# Side-chain swaps in a minibinder for an Oxalobacter DUF4376 domain-containing protein

Target sequence: MKYGIAINGKFALINEDENRIRKTITLCMPQYSAAQIKTYDDSEVEQGHDGNWYEKGHAPQRPLEEIKVAKLIELGTAFEKASQTAHCLSSAGFEINADEKANRNIEGLVLVLKPEESTLFRSYDNSFHKVTKEQLEMMRKEIAVNSQRLCQIKWQIEAAIDVAETLDELNAINVAF

Starting binder, 63 residues: MSLRKQLRENQQFVEDGKDLLRTVTFSKASEIQVRILVRNAELNIAMLQKMIDLGMAKGQPDD

Folding the sequences together gives this model.
């Protein structure tokens, strides 16, 4: 005999002692009420492969859930690497670093330069170019656009992982920036 | 409410919250929420103890 509150078939909490469920509601989870507590026998609940408890028939399939988690980890790692090594073509005519440090360095240069003043700038391939304040201001916009592009790729892959219902669908998802 | 009463209430909450974390099965999201509440109470205990050590509870009930 177990007592619990399930939301869309997944237990938020479950215990053999109803008083502990009531105490949890009072102390930690006032969004729930005692009226939501249901009684289950052992045949009406199941533990999923993710360790969570479910109403019978609601637990996700183990291999698919595990691969989704692995894909999300792979995506996070690839996004971090893409962000840290980001670069993009600038309207100034050369490739620039587009990571957060590059953005901050350009912000600093823009702050101290007078209108139409120029400075030396190191490109992505480590060549030096004379650039104006106006060109540096455009580079900040170009870096922001590139950062949004990376975010949109990440979000599209996250959505694909979320909606996949088979191993074949999930394996077809390419994590690349 | 006095500082010492607030201290005792946060201490009781930490005891209760840790007991619930040990005995009740939560979803991952619900477990995280309870752990955050317990952590916040622990931080309150540290702050309240410092205030009491500085003498700020003098003249309050339960001083």
């Amino acid at each position: 005999m177990k007592y619990g509150i399930a939301i869309n078939g997944k237990f938020a909490l479950i215990n053999e002692d109803e008083n502990r469920i009531r105490k949890t509601i009072t102390l930690c989870m006032p969004q729930y009420s005692a009226a939501q507590i249901k009684t289950y026998d052992d045949s009406e609940v199941e533990q999923g492969h993710d360790g969570n408890w479910y109403e019978k028939g609601h637990a996700p399939q183990r291999p698919l859930e595990e691969i989704k988690v692995a894909k999300l980890i792979e995506l996070g790692t690839a996004f971090e690497k893409a962000s840290q090594t980001a670069h993009c073509l600038s309207s100034a005519g050369f490739e620039i670093n587009a990571d957060e440090k590059a953005n901050r360095n350009i912000e600093g240069l823009v702050l101290v330069l007078k209108p139409e003043e120029s400075t030396l700038f190191r490109s992505y391939d480590n060549s030096f170019h004379k650039v104006t304040k106006e060109q540096l201001e455009m580079m900040r916009k170009e870096i922001a656009v590139n950062s949004q592009r990376l975010c949109q790729i990440k979000w599209q892959i996250e959505a694909a992982i979320d909606v996949a219902e088979t191993l074949d669908e999930l394996n077809a998802i390419n994590v690349a920036f | 409410m006095s500082l010492r009463k607030q201290l005792r209430e946060n201490q009781q909450f930490v005891e209760d919250g840790k007991d619930l974390l040990r005995t009740v099965t939560f979803s991952k999201a619900s477990e995280i929420q309870v752990r955050i509440l317990v952590r916040n109470a622990e931080l309150n205990i540290a702050m309240l103890q410092k205030m009491i050590d500085l003498g700020m509870a003098k003249g309050q009930p339960d001083d």

The binder meets this DUF4376 protein with two helices and the loop between them. Helix 1 lies against target residues R20, K23, T24, L27 and C28. The loop pairs backbone to backbone with a target strand at A12 and I14, and helix 2 reaches the target's N52 and C28.

All structures and outcomes here are a model's predictions, and none comes from an experiment. Each round starts from the running best, and its swaps carry forward only if they improve on it.

## Round 1: E9M

Binder E9, in helix 1, has no steady target contact. What does methionine do here?

Prediction: Predicted affinity is about the same. Methionine also stays out of the interface.

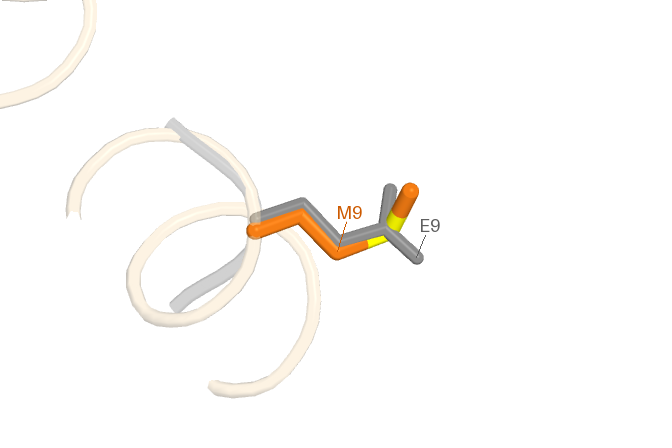
E9M, with the old side chain gray and the new orange; target residues, blue in close-ups, are too distant to draw. Throughout, dashed lines are the polar contacts of just the one model drawn; some don't hold up in repeat predictions, and the text doesn't count them.

## Round 2: L20Y

Binder L20, in helix 1, rests against target R20, K23 and T24. How does an aromatic ring fare?

Prediction: Predicted affinity is far lower, with no reliable pose. Tyrosine is probably too bulky for the space between the helices.

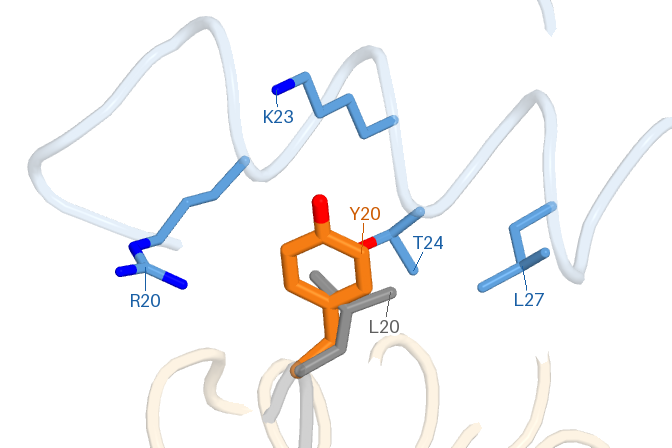
L20Y beside target R20, K23, T24 and L27.

## Round 3: F26H

The binder's loop sets F26 against target L13, T24 and M29. What if its ring becomes histidine's?

Prediction: The binder's placement becomes uncertain, and predicted affinity is much lower. A smaller, polar ring likely suits this mostly hydrophobic patch poorly.

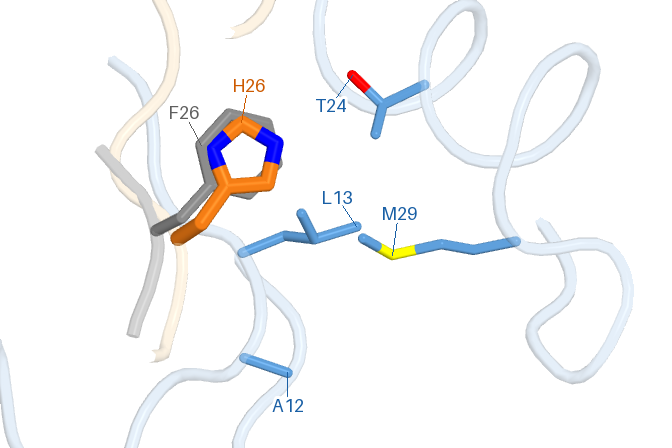
F26H with target A12, L13, T24 and M29.

## Round 4: K28N

Binder K28 opens helix 2, its backbone hydrogen-bonded to target N52. Does changing to asparagine matter?

Prediction: Predicted affinity is higher, and K28N joins the running best. The backbone bond stays, and binder Q33 gains a hydrogen bond to target Q31, perhaps because the helix settles differently.

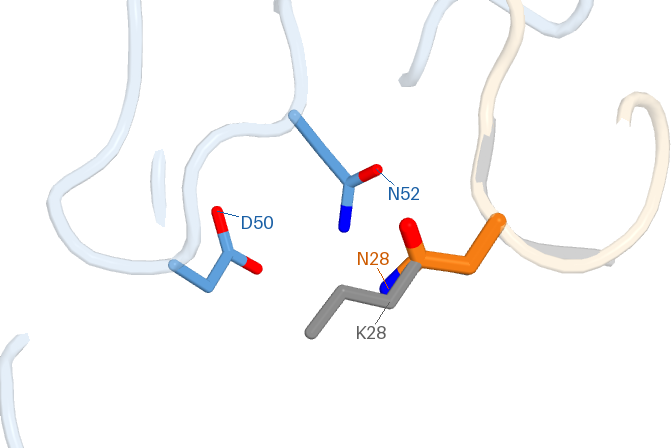
K28N near target D50 and N52.

## Round 5: S27Q

Binder loop residue S27 touches target A12, and their backbones share a hydrogen bond. What follows from a longer polar side chain?

Prediction: Predicted affinity is far lower, and no dependable pose emerges. Glutamine may crowd the paired backbones apart.

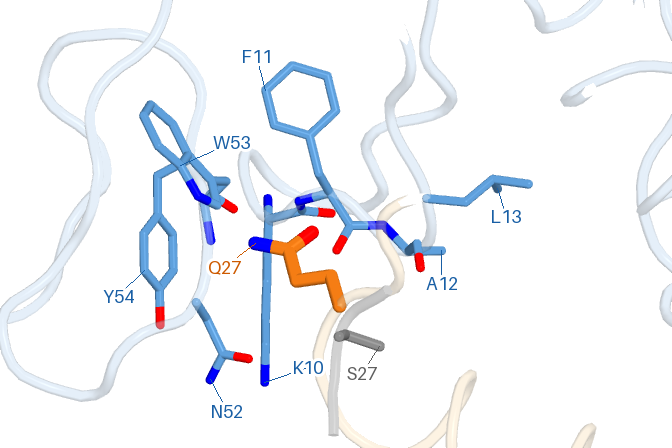
S27Q laid onto the earlier pose, near target F11, A12, N52 and W53.

## Round 6: V34I

Binder V34, in helix 2, contacts target C28. What does an extra carbon bring?

Prediction: Little changes in predicted affinity, so valine stays. Isoleucine also reaches target M29, but binder Q33 loses its bond to target Q31, possibly an even trade.

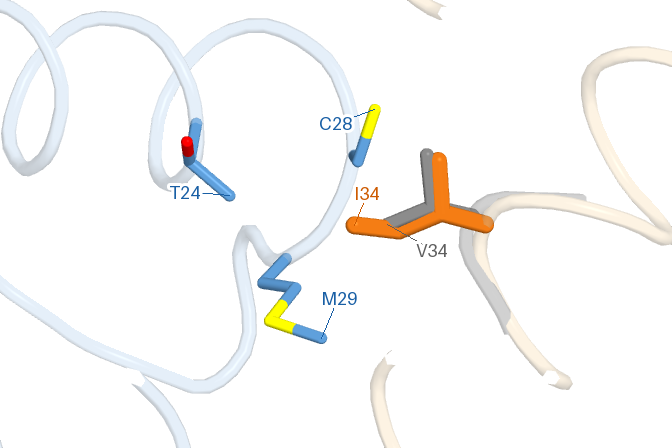
V34I with target T24, C28 and M29.

## Round 7: T25E, S27F and S30F

In the binder's loop, T25 and S27 pair with target I14 and A12. Binder S30, in helix 2, bonds to A12's backbone and touches target M29. How do an acid and two rings fare?

Prediction: Together they give much lower predicted affinity and an unresolved pose. Rings replacing small serines could obstruct the strand pairing, though no swap is isolated.

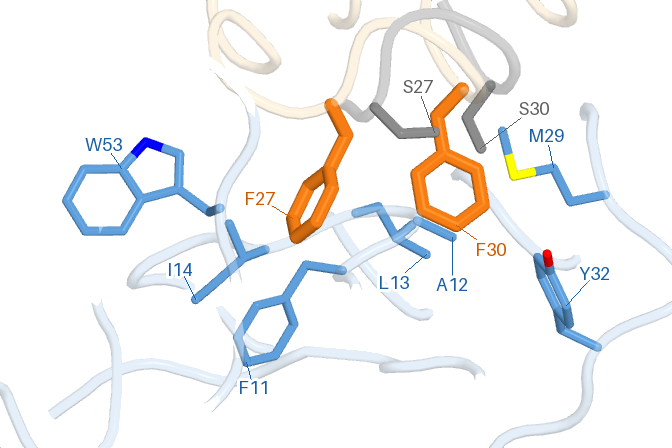
S27F and S30F laid onto the earlier pose, near target A12, L13 and M29.

## Round 8: Q33H

From helix 2, binder Q33 hydrogen-bonds to target Q31 and the backbone of C28. What changes with histidine?

Prediction: Predicted affinity holds level, and glutamine stays. Histidine keeps the C28 bond, drops the Q31 bond and touches target M29, which binder S30 releases. The Q31 bond therefore seems dispensable.

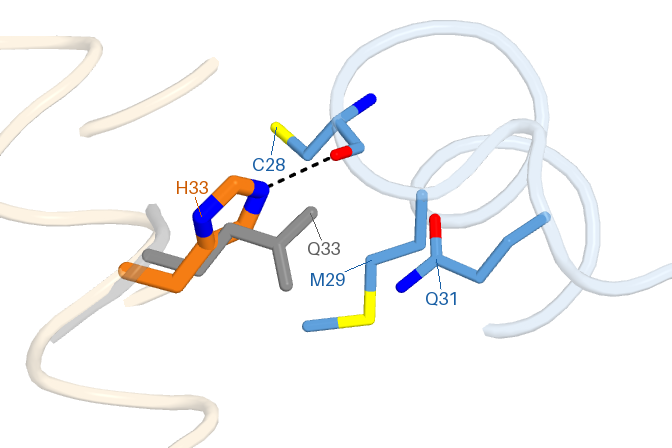
Q33H beside target C28, M29 and Q31.

## Round 9: T23Q, S27W and N28Y

Binder T23 ends helix 1, touching and hydrogen-bonding to target R20. Binder S27 and N28 bond through their backbones to target A12 and N52. What if all three grow?

Prediction: Predicted affinity ends up far lower, without a trustworthy pose. Crowding by tryptophan would fit round 5, but the other swaps may contribute.

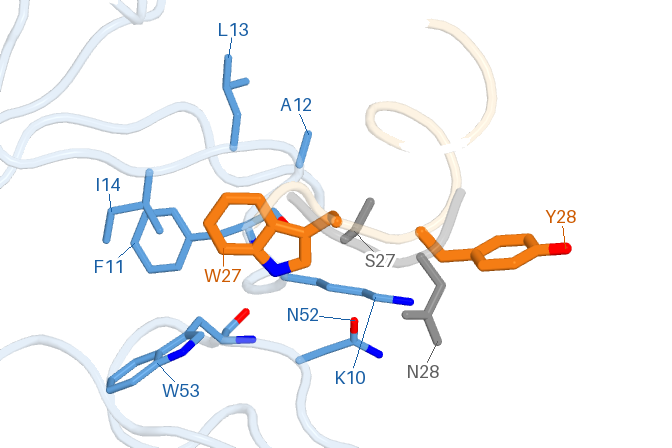
S27W and N28Y laid onto the earlier pose, near target A12, N52 and W53.

## Round 10: M56F

Binder M56 lies in the tail, without lasting target contact. Does phenylalanine make a difference?

Prediction: Predicted affinity is essentially unchanged. The ring finds no steady partner either.

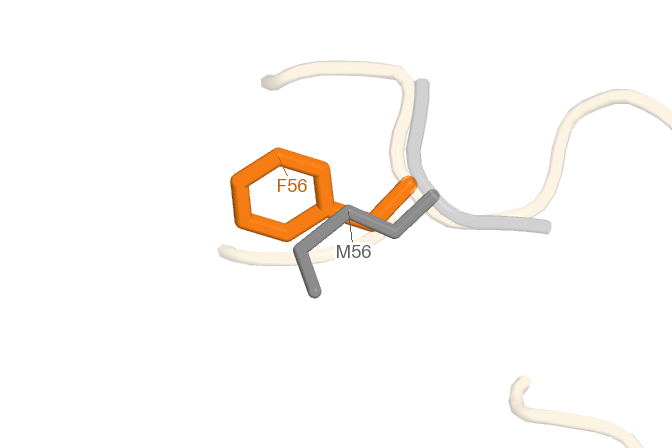
M56F, with no target residue near enough to draw.

## Round 11: F13R

Binder F13, in helix 1, covers target L27 and C28. What does arginine do in its place?

Prediction: Much lower predicted affinity results, and the pose is uncertain. A charged group is probably a poor cover for these nonpolar side chains.

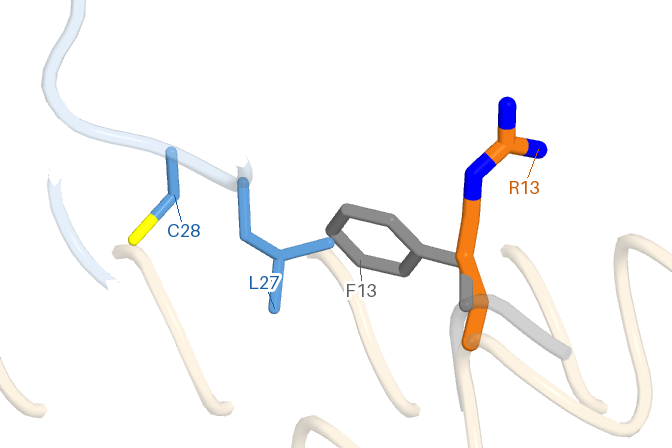
F13R beside target L27 and C28.

## Round 12: G17A, V34I and A57G

Binder G17, in helix 1, and A57, in the tail, lack steady contacts, while V34 touches target C28. What do three small changes add up to?

Prediction: Predicted affinity is higher, and all three enter the running best. Binder A17 grazes target C28, I34 still contacts it, and F26 loses target M29. Alanine may steady helix 1, but the credit cannot be assigned; V34I alone makes little difference in round 6.

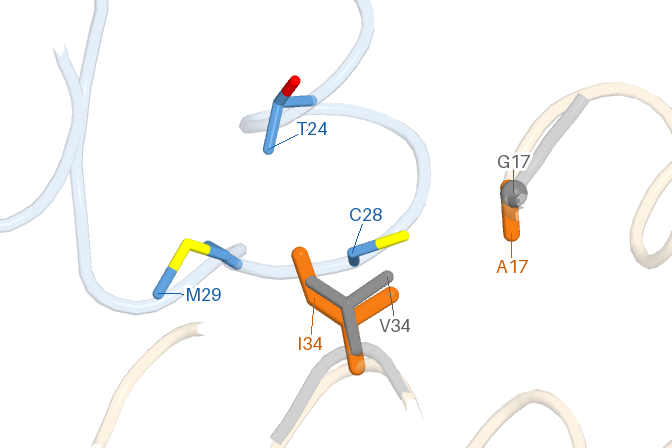
V34I and G17A with target T24, C28 and M29.

## Round 13: D19L, L20R and I34V

In helix 1, binder D19 forms a salt bridge with target R20, and L20 lies against target R20, K23 and T24. Binder I34 touches target C28. What comes of a more positive helix and a return to valine?

Prediction: Predicted affinity is far lower. Binder L19 makes no steady contact, and the new arginine lies against target T24 and the like-charged K23. Binder D16 loses its salt bridge to K23, and T23 its hydrogen bond to target R20. Disrupted charge pairing likely outweighs the contacts that binder V34 and F26 gain with target M29.

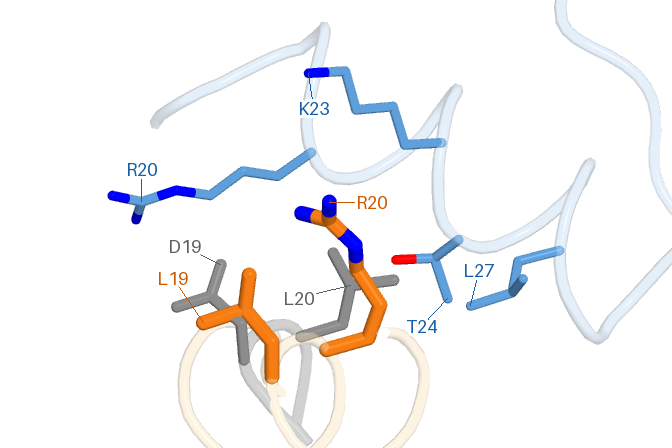
L20R and D19L with target R20, K23, T24 and L27.

## Round 14: T25I

Binder T25 pairs its backbone with target I14 and leans on I14 and W53. Does its hydroxyl matter?

Prediction: With isoleucine, predicted affinity is about equal, so threonine remains. The same contacts persist, suggesting that either branched side chain serves.

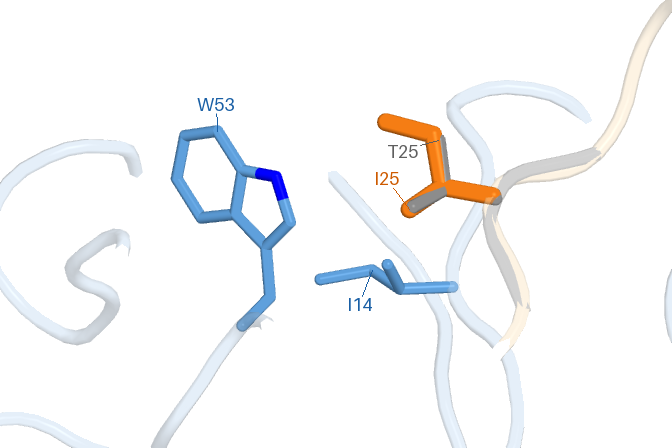
T25I beside target I14 and W53.

## Round 15: S27I

Binder S27 sits against target A12, backbone bonded to backbone. How does a branched hydrophobic residue fare?

Prediction: Predicted affinity is much lower, with no convincing placement. Since polar glutamine does likewise, size is the likelier cause than polarity.

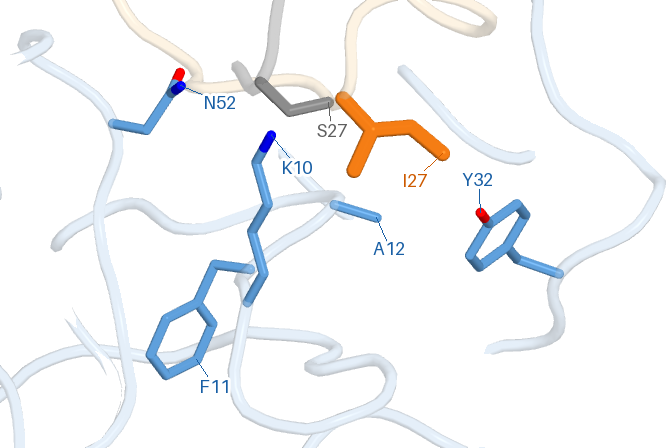
S27I with target K10, F11, A12, Y32 and N52.

## Round 16: L43Q

Binder L43, in helix 2, has no stable target contact. What if it turns polar?

Prediction: The swap leaves predicted affinity roughly where it is. Glutamine does not engage the target either.

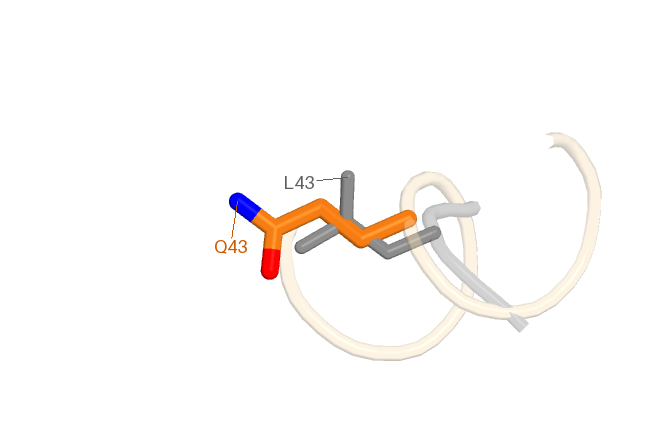
L43Q, with no target residue close enough to show.

## Round 17: L20D, F26Y and I34T

Binder L20 contacts target R20, K23 and T24; F26 meets target L13 and T24; I34 meets target C28. What happens when all three become more polar?

Prediction: No reliable pose remains, and predicted affinity is far lower. Burying polar groups is plausibly costly, though each swap's share is unknown.

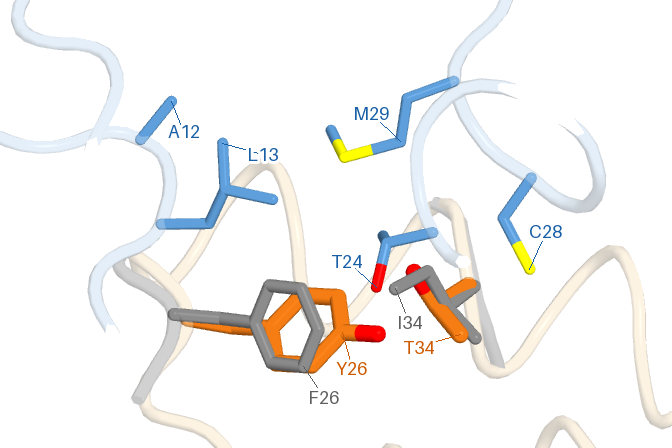
F26Y and I34T laid onto the earlier pose, near target L13, T24, C28 and M29.

## Round 18: A29E

Binder A29, early in helix 2, has no steady target contact. What does glutamate do here?

Prediction: Higher predicted affinity makes this the running best. E29 forms a salt bridge with target K10, which likely explains the gain.

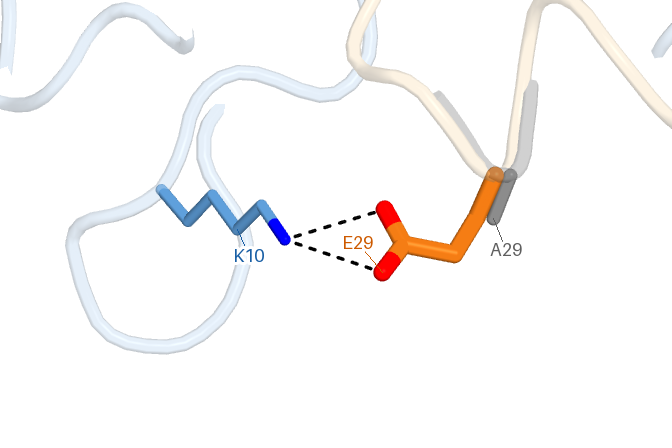
A29E beside target K10.

## Round 19: L20P, T25M and S27Q

Binder L20 rests on target R20, K23 and T24, T25 on target I14 and W53, and S27 on target A12. How do a proline and two longer side chains fare?

Prediction: Predicted affinity is much lower, and the pose is unsettled. S27Q does this alone in round 5, and proline may also distort helix 1.

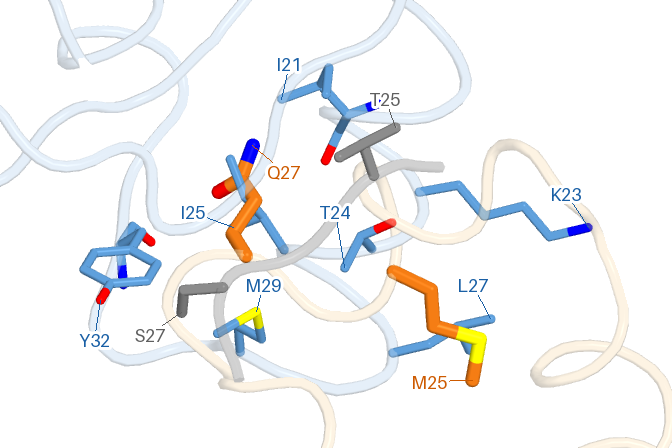
T25M and S27Q laid onto the earlier pose, near target K23, T24, L27 and M29.

## The final design

The overall best comes from round 18 and carries G17A, K28N, A29E, V34I and A57G. Its predicted affinity is far higher than the starting binder's, and its interface is modelled with confidence.

Final sequence: MSLRKQLRENQQFVEDAKDLLRTVTFSNESEIQIRILVRNAELNIAMLQKMIDLGMGKGQPDD

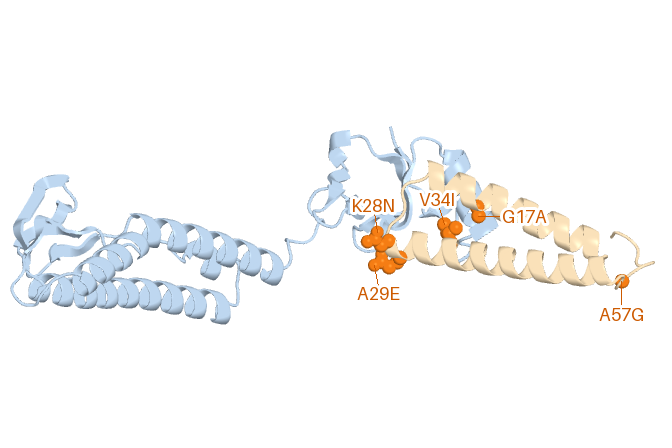
The final complex, with the target pale blue, the binder pale orange and side chains that differ from the start as orange spheres.

## What this target wants

Along the target helix, the predictions favor hydrophobic binder residues: phenylalanine at 13, leucine at 20, and valine or isoleucine at 34, with L37, never varied, also touching target C28. Alanine at 17 is favored only as part of a combination. Around this core, acids meet the target's basic residues: binder D16 with K23, D19 with R20 and E29 with K10.

Along the target strand, they favor a binder loop that keeps its backbone pairing, with threonine or isoleucine at 25, phenylalanine at 26 and a small serine at 27, followed by asparagine rather than lysine at 28.

They disfavor bulk at binder position 27, tyrosine at 20, a more polar ring at 26, arginine at 13 and, probably, positive charge facing target R20 and K23. Single swaps that stay clear of the target, at 9, 43 and 56, leave predicted affinity about the same.